Substitutions in a designed minibinder against MraZ

The target is the transcriptional regulator MraZ from Alphaproteobacteria, and the sequence used may be one domain of it.

Target sequence: MALLVGRHLNKIDKKGRVSVPKPYREAVLAEGFAGVYIYPYFKFPALEGAGEAFMKRISASLEDNLELFSDAQEDLAAITLENTFQLSFDPEGRISLPVELCLHAGLDGQALFVGRGSRFQIWSPDAYEEHRSGALERAKATGATLKLSPQLSPQQSPRKDRGA

Starting binder sequence: NKKEEEEKILLKIAKEIFSIFKEIIEEAKKNKDDEDKKIYLMFKFMKYRRELAEVIEELQKNGNDELARKIMREQRKLQYKFFKALN

Structure prediction before any mutation:
């Protein structure tokens, strides 16, 4: 399984072509497909992307949880799978994001890749800064803090509260 | 001139879709506590966003990149308002 980390800011052209960070390309290629699977992250103006192994695990995980929550999980699975684009790398390691995905994330000129462990996200820089600022303010308001060592890890478990 | 007529039609379609987005946003604001309604509105927004993407792609094929970009910027504003209305 790929380990996707860090922040990578790349240019995106008018046709939606954008270089996927080299570490991410190498990680997903090792899973057998020379490209990425990208879908809208529906709660935020961002995209999520992954290699084949992660996508298969998402599908299996959703099926494992169907017994008690079948209608909602089936709707979520249908939205995710229906809206997933399989995007091959060109010879230069770029993908071409469909206009629909560029609209969802508000991409214009720049795309910020953010590692999330077994997947990555794509944000506009401005939307990402607003998202980070909101998360920090919520952490301050609740008194939540991390006990930091001298070596801060940018990787955090995505065990997020499903806010409502 | 056919190109100009097609551009006019595409712009008319985009304006109709923008009007639909505005209605969806107002409905989302009115139904903040109704999760089923919010899910329905999300699907509806995504449907018309896909239609708008087709309009943008056709404008780009016709060399109208500036108009396509103006439409994308306007949609970006409405997308932001929609996410705010859902939360």
């Amino acid at each position: 399984m790929a380990l996707l980390v860090g922040r990578h800011l790349n240019k995106i052209d008018k046709k939606g072509r954008v270089s996927v960070p080299k570490p991410y390309r190498e990680a997903v290629l090792a899973e057998g497909f020379a490209g990425v699977y990208i879908y809208p992250y529906f709660k935020f103006p961002a995209l999520e992307g992954a290699g084949e192994a992660f996508m298969k695990r998402i599908s299996a995980s959703l099926e494992d949880n169907l017994e008690l929550f079948s209608d909602a999980q089936e709707d979520l699975a249908a939205i995710t799978l229906e809206n997933t684009f399989q995007l091959s790398f060109d010879p230069e390691g770029r993908i071409s994001l469909p206009v629909e995905l560029c609209l969802h994330a508000g991409l214009d000129g720049q795309a910020l890749f953010v590692g999330r462990g077994s997947r990555f996200q794509i944000w506009s820089p401005d939307a990402y800064e607003e998202h980070r600022s909101g998360a920090l303010e919520r952490a301050k308001a609740t008194g939540a803090t991390l006990k930091l060592s001298p070596q801060l890890s940018p990787q955090q478990s995505p065990r997020k509260d499903r806010g409502a | 001139n056919k190109k100009e007529e097609e551009e006019k039609i595409l712009l008319k379609i985009a304006k109709e879709i923008f009007s639909i987005f505005k209605e969806i946003i107002e409905e989302a604001k009115k139904n903040k506590d109704d999760e089923d309604k919010k899910i329905y509105l999300m699907f509806k927004f995504m449907k018309y966003r896909r239609e708008l993407a087709e309009v943008i792609e056709e404008l780009q094929k016709n060399g109208n990149d500036e108009l396509a970009r103006k439409i994308m910027r306007e949609q970006r504003k409405l997308q932001y308002k929609f996410f705010k209305a859902l939360n």

Every structure, contact and change in binding described here comes from a computational model's predictions; none of it was observed in an experiment.

1. What happens when three positions on the binder's helix 2 and one on helix 3 change together, as R49G + A53G + I56W + F83M? The candidate ranks far lower than the parent, which here is the starting design. In the parent, R49 packs against the target's L103 and H104 and hydrogen-bonds to H104, A53 sits on V99 and E100, and I56 covers V99 and L103. On helix 3, F83 lies against K43, F44, P45 and H104. The model cannot place the changed binder with confidence, so there are no new contacts to read. Two glycines remove side chains from the interface, which may contribute, but the four substitutions cannot be separated. The parent stays.

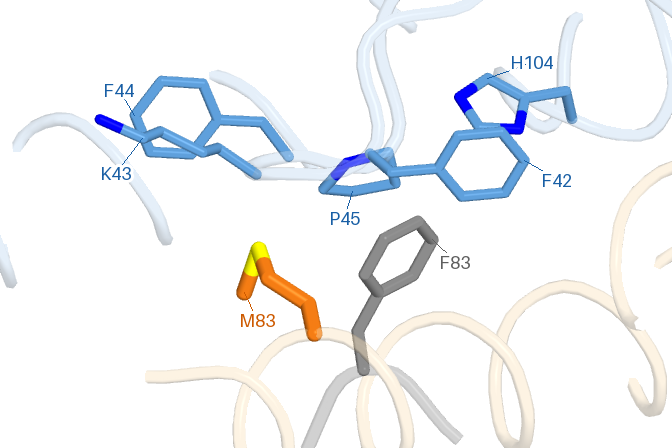
Close-up of F83M with target residues F42, K43, F44, P45 and H104; the old side chain is gray, the new one orange and the target blue. Only one of the repeated predictions is pictured each time, with dashes for its possible hydrogen bonds; the discussion ignores those that don't recur across predictions.

2. Can helix 2 carry more aromatic surface near the target's V99, through I56V + E57Y + Q60Y? By the score this candidate is far inferior, and the parent is kept. Before the change, I56 packs on V99 and L103, E57 rests on V99, and Q60 only grazes K14 and V99. Afterward the predicted placement is too uncertain to interpret. Perhaps two bulky rings arriving together crowd this area, while valine fills slightly less space than isoleucine. That is an inference about the set, not a verdict on any one member.

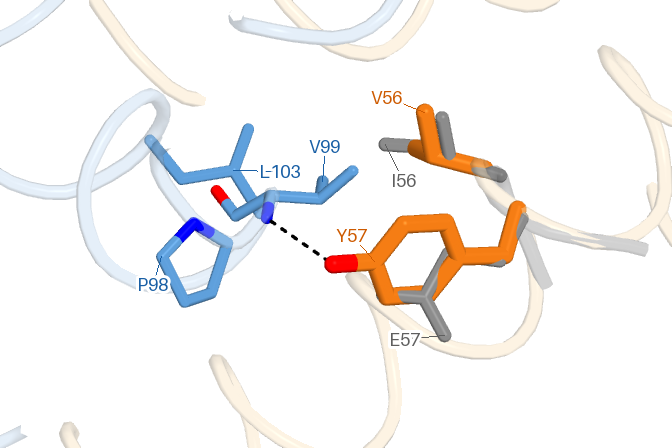
Close-up of I56V and E57Y beside target residues P98, V99 and L103.

3. How does the binder respond to new charges on both interface helices, in F43R + E57D + Q75E + F83L? It ranks far lower, and again the parent goes forward unchanged. F43, on helix 2, packs on the target's I79, and E57 on V99. On helix 3, Q75 meets L103, and F83 covers K43, F44, P45 and H104. None of these contacts can be traced in the candidate, because its modeled position is unreliable. Arginine puts a positive charge where an aromatic ring had met an isoleucine, a plausible source of trouble, though three other substitutions came with it.

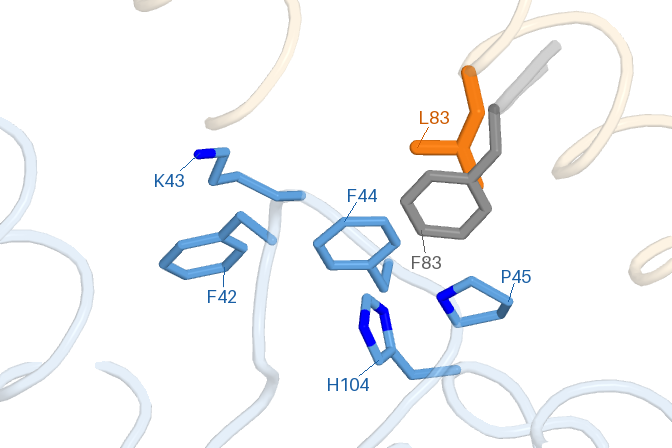
Close-up of F83L with target residues F42, K43, F44, P45 and H104.

4. Do smaller or simpler side chains serve as well, with M46A + I56V on helix 2 and R76K + Y80L on helix 3? The candidate ranks about level with the parent, so nothing is carried forward. A46 loses the steady contact that M46 had with the target's F42 and N83, and V56 keeps V99 but not L103. K76 preserves the side-chain hydrogen bond to the backbone of G106. Y80 had packed on and hydrogen-bonded to E130; L80 packs on P45 instead. Elsewhere, the binder's L52 reaches L103, R69 forms a salt bridge with D108, and Q79 hydrogen-bonds to the backbone of L103. These gains may offset the losses.

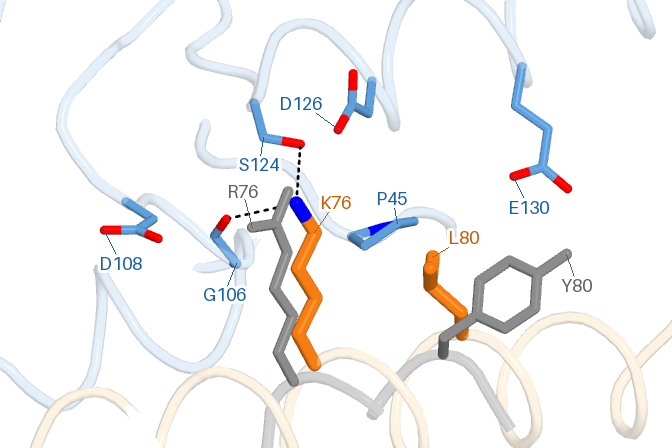
Close-up of R76K and Y80L with target residues P45, G106, D108, S124, D126 and E130.

5. What does removing a single positive charge do, in R69L on helix 3? By the score the candidate is neither superior nor inferior to the parent, which therefore stays. R69 lies close to the target's K14, and two positive charges would be expected to repel each other. L69 ends that pairing but has only a fleeting contact with D108. Meanwhile, the binder's R76 gains a salt bridge with D126. Relief of repulsion might have been expected to help more, yet the predicted balance hardly moves.

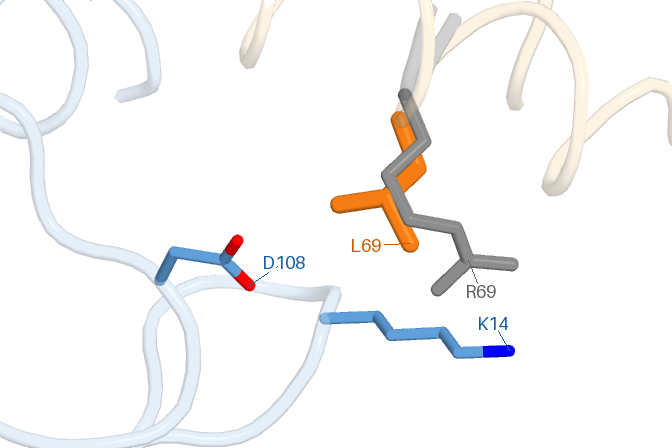
Close-up of R69L with target residues K14 and D108.

6. What if helix 2 gains an acid while helix 3 loses two arginines and an aromatic ring, through M46D + R69Q + R76L + F83L? This candidate is far inferior by the score, and the parent is retained. The parent's M46 packs on the target's F42 and N83, R76 hydrogen-bonds to the backbone of G106, and F83 spreads over K43, F44, P45 and H104. R69 has only its uneasy closeness to K14. The model gives no dependable arrangement for the new side chains. Leucine at 76 cannot make the hydrogen bond to G106 that arginine made, which may matter, but the fault cannot be assigned to one position.

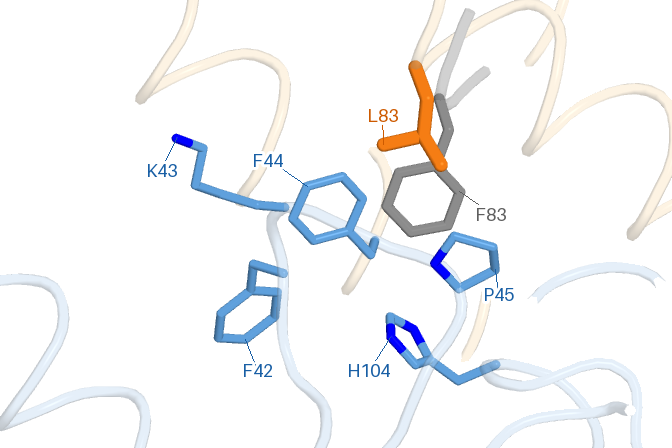
Close-up of F83L with target residues F42, K43, F44, P45 and H104.

7. Can nonpolar positions on helix 2 be resized, as M46F + L52V + I56G? The candidate ranks far below the parent and is set aside. M46 had packed on the target's F42 and N83, L52 had brushed L103, and I56 had covered V99 and L103. With the substitutions in place, no trustworthy pose emerges. Glycine at 56 gives up the whole side chain that met V99 and L103, a likely weakness, although the larger ring at 46 and smaller valine at 52 remain possible contributors.

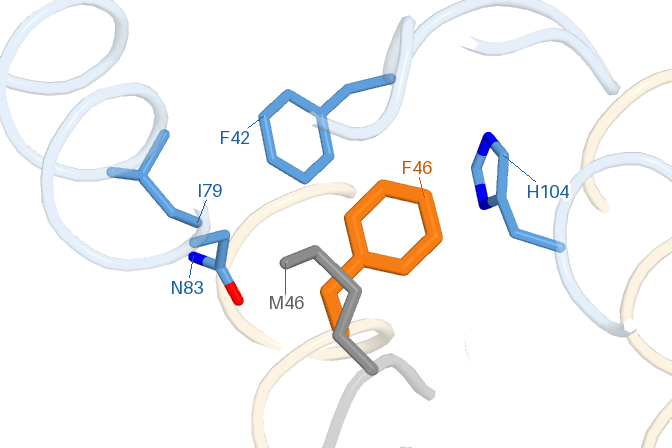
Close-up of M46F with target residues F42, I79, N83 and H104.

8. How does helix 3 fare with its polar groups rearranged, as R76K + Y80F + K84R? The candidate is superior by the score and becomes the new parent, with all three substitutions carried forward. K76 keeps the contact with the target's G106, including the hydrogen bond to its backbone, and adds a salt bridge with D126. F80 gives up Y80's hydrogen bond to E130 and packs on P45 and A127. R84 now forms a salt bridge with E130, where K84 had no steady contact. On helix 2, L52 also packs on L103. The added opposite-charge pairs probably help, but the gain belongs to the set.

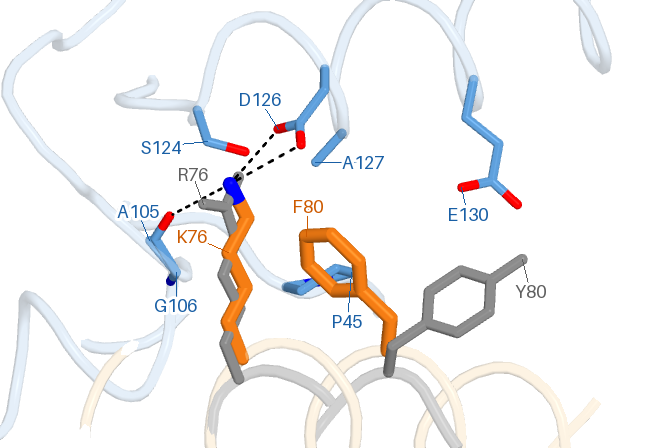
Close-up of R76K and Y80F with target residues P45, A105, G106, S124, D126, A127 and E130.

9. Can helix 2 exchange a charge for a small polar group and an alanine for a large ring, in R50S + A53F + Q60N? It ranks far lower than the new parent, which remains in place. R50 forms a salt bridge with the target's E100, A53 packs on V99 and E100, and Q60 barely reaches V99. The candidate's placement is not predicted with confidence. Serine has no charge to pair with E100, and that could be costly; phenylalanine's much greater size at 53 is another possible cause.

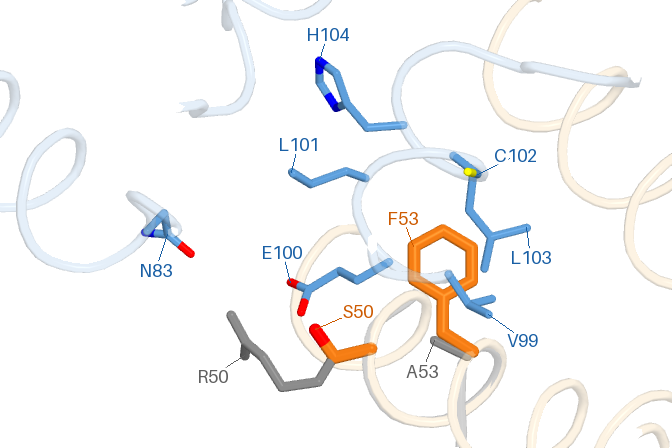
Close-up of R50S and A53F, laid onto the earlier design's pose, with target residues N83, V99, E100, L101, C102, L103 and H104.

10. What follows from a more nonpolar set, M42V + E57L on helix 2 and Q75F + R84L on helix 3? By the score the candidate is far inferior, so the parent holds. Yet several contacts survive: V42 still packs on the target's F42, L57 on V99, and F75 on L103. L84, however, has no steady contact where R84 had a salt bridge with E130, and the binder's F80 comes away from P45 and A127. Losing the charge at 84 may contribute, but the surviving contacts do not fully explain so large a drop.

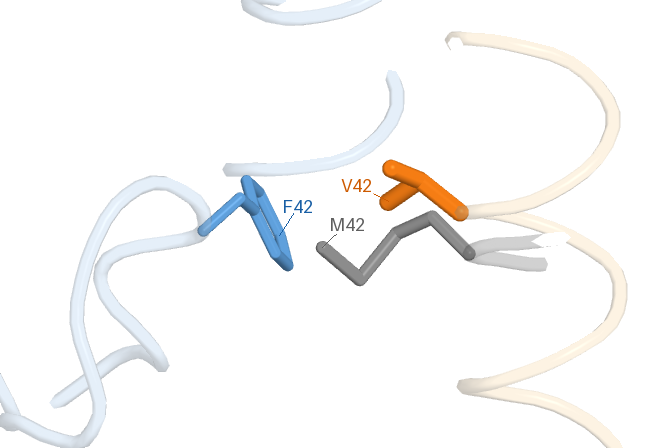
Close-up of M42V with target residue F42.

11. What does F43D, made alone on helix 2, reveal about that position? The candidate ranks far lower, and because nothing else changes, the predicted loss can be assigned to this substitution. F43 packs on the target's I79. D43 loses that contact and places its negative charge near E82, also negative. Repulsion, together with the lost nonpolar contact, is a reasonable inference. Elsewhere, L52 lets go of L103, and Q79 exchanges a hydrogen bond to H104 for one to the backbone of L103. The parent keeps its phenylalanine.

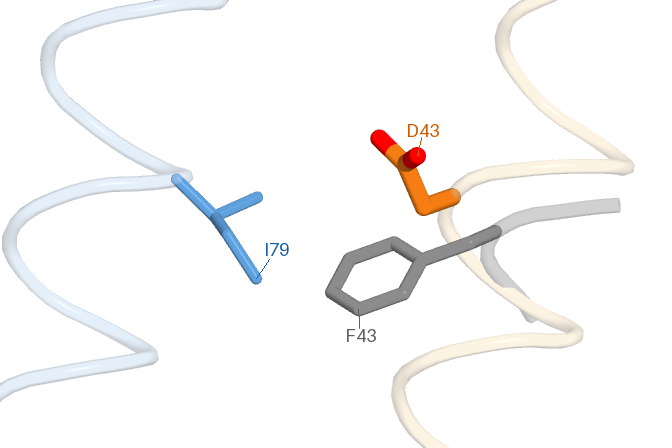
Close-up of F43D with target residue I79.

12. Is the arginine at 49 on helix 2 worth keeping, or does R49I do better? The isoleucine candidate is superior by the score and becomes the parent. R49 has what looks like a rich set of contacts: a salt bridge with the target's E100, a hydrogen bond to H104, and packing on L103 and H104. I49 keeps only the packing on L103. Elsewhere, R69 now packs on K14 and F80 on D126. The nonpolar side chain may simply suit L103 better than a charged one, a reminder that more polar contacts need not mean stronger predicted binding.

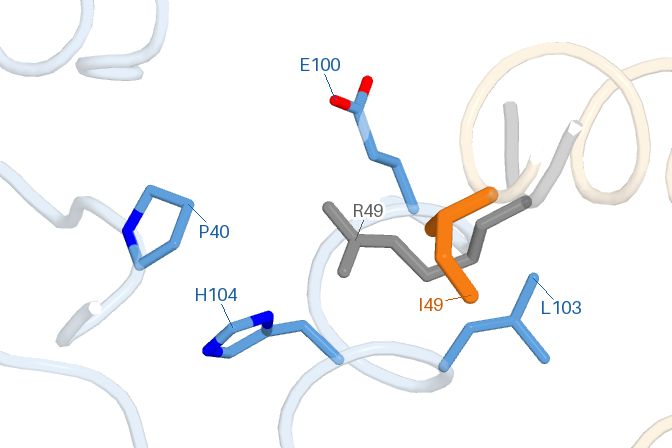
Close-up of R49I with target residues P40, E100, L103 and H104.

13. What comes of changing all three helices at once, with A28V on helix 1, Q60F on helix 2, and Q79I + F80L on helix 3? This candidate ranks higher, and all four substitutions pass into the new parent. V28 and F60 make no steady contact with the target. I79 still packs on H104 but gives up Q79's hydrogen bond to its backbone, while L80 keeps P45 and drops D126 and A127. Other residues shift: M46 reaches P40, I49 reaches E100, and R69 hydrogen-bonds to the backbone of K14, while R50 loses its hydrogen bond to N83. With gains and losses mixed, the contacts do not show which substitution matters.

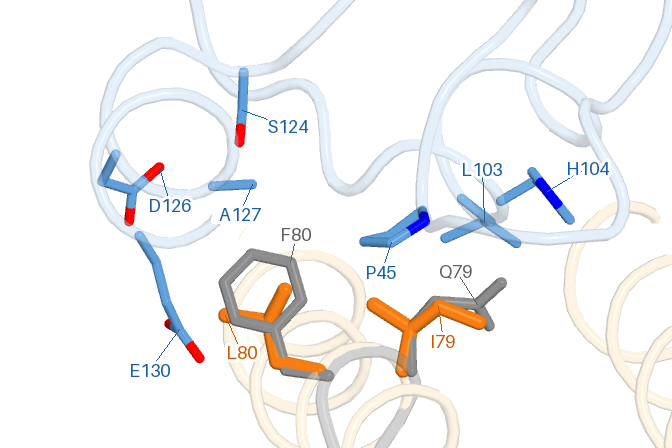
Close-up of Q79I and F80L with target residues P45, L103, H104, S124, D126, A127 and E130.

14. Does the nonpolar side chain at 42 on helix 2 have to be methionine, or will M42L do? The two rank about level, so the parent is not replaced. M42 packs on the target's F42, and so does L42. Both side chains are nonpolar and similar in size, which probably explains why the model hardly distinguishes them.

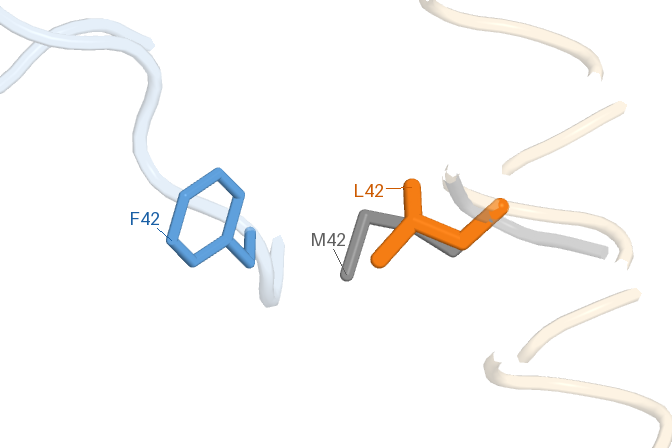
Close-up of M42L with target residue F42.

15. Can lysine stand in for arginine at 50 on helix 2, as R50K? By the score the candidate matches the parent closely, and the parent stays. R50 packs on the target's E100, and K50 does the same. Each carries a positive charge beside a negative one, so the likeness is unsurprising, at least as an inference from charge.

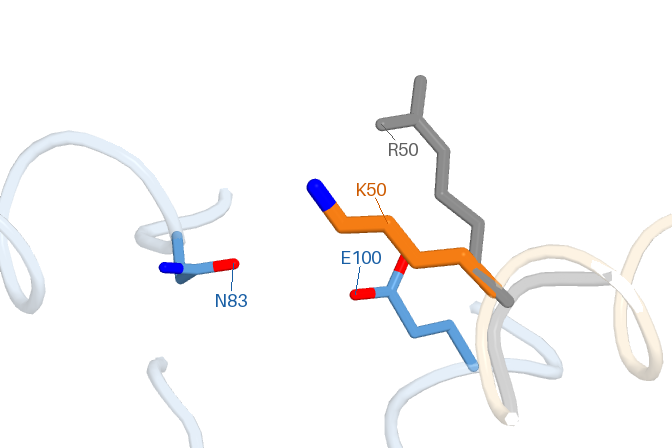
Close-up of R50K with target residues N83 and E100.

16. How do an acid, an added hydroxyl and a large ring fare together, in M42D + F43Y on helix 2 and N87W in the loop at the binder's end? The candidate ranks far lower, and the parent is kept. D42 still touches the target's F42, and W87 retains the hydrogen bond to the backbone of K43 that N87 made. Y43, though, has no steady contact where F43 had packed on F42 and I79, and K76 loses its hydrogen bond to the backbone of G106. A charged acid is a poor match for aromatic F42, which may add to the damage, but the shares cannot be separated.

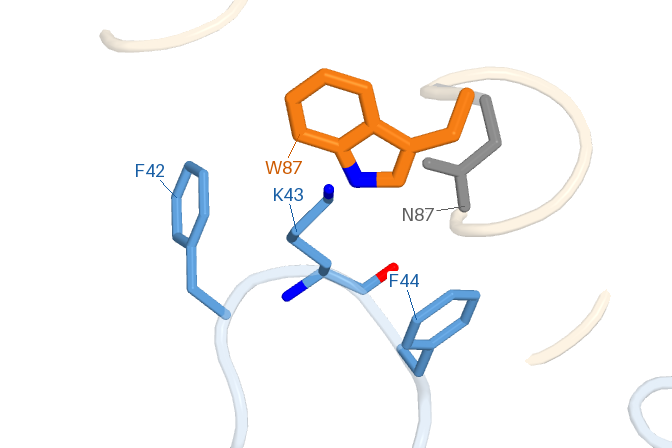
Close-up of N87W with target residues F42, K43 and F44.

The best design overall is the parent left standing after this last comparison. It differs from the starting binder by A28V + R49I + Q60F + R76K + Q79I + Y80L + K84R, and it is far superior to it by the score. Its interface is predicted with confidence.

Final binder sequence: NKKEEEEKILLKIAKEIFSIFKEIIEEVKKNKDDEDKKIYLMFKFMKYIRELAEVIEELFKNGNDELARKIMREQKKLILKFFRALN

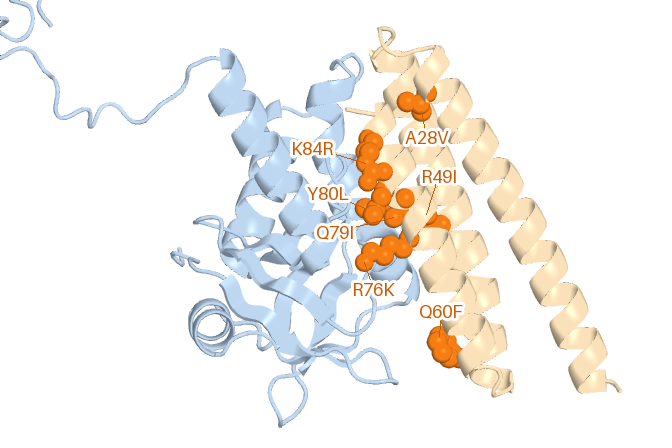
The whole final complex, with the target in pale blue, the binder in pale orange, and the side chains that differ from the start as orange spheres.

What does this target want from a binder? On helix 2, the predictions favor a nonpolar face. The clearest evidence is at 43, where phenylalanine packs on the target's F42 and I79 and aspartate alone is heavily penalized; arginine and tyrosine also appear there only in candidates that fall far. Position 42 accepts methionine or leucine against F42. Position 49 favors isoleucine over arginine beside L103. At 50, a positive charge suits E100, whether from arginine or lysine.

Helix 3 combines nonpolar contact with well-placed charge. Phenylalanine at 83 covers K43, F44, P45 and H104, and the sets that replace it with methionine or leucine all rank far lower, though never in isolation. Position 80 works with a nonpolar side chain against P45. Lysine at 76 can serve both G106 and D126, and arginine at 84 can pair with E130, but their benefit was seen only as part of a group.

What should be avoided? Chiefly, an acid at 43, near the target's E82. More tentatively, it seems wise to leave alanine at 53, glutamate at 57 and glutamine at 75, since every replacement tried there belongs to a losing set. The contributions of valine at 28, phenylalanine at 60 and isoleucine at 79 remain unresolved, because they arrived together.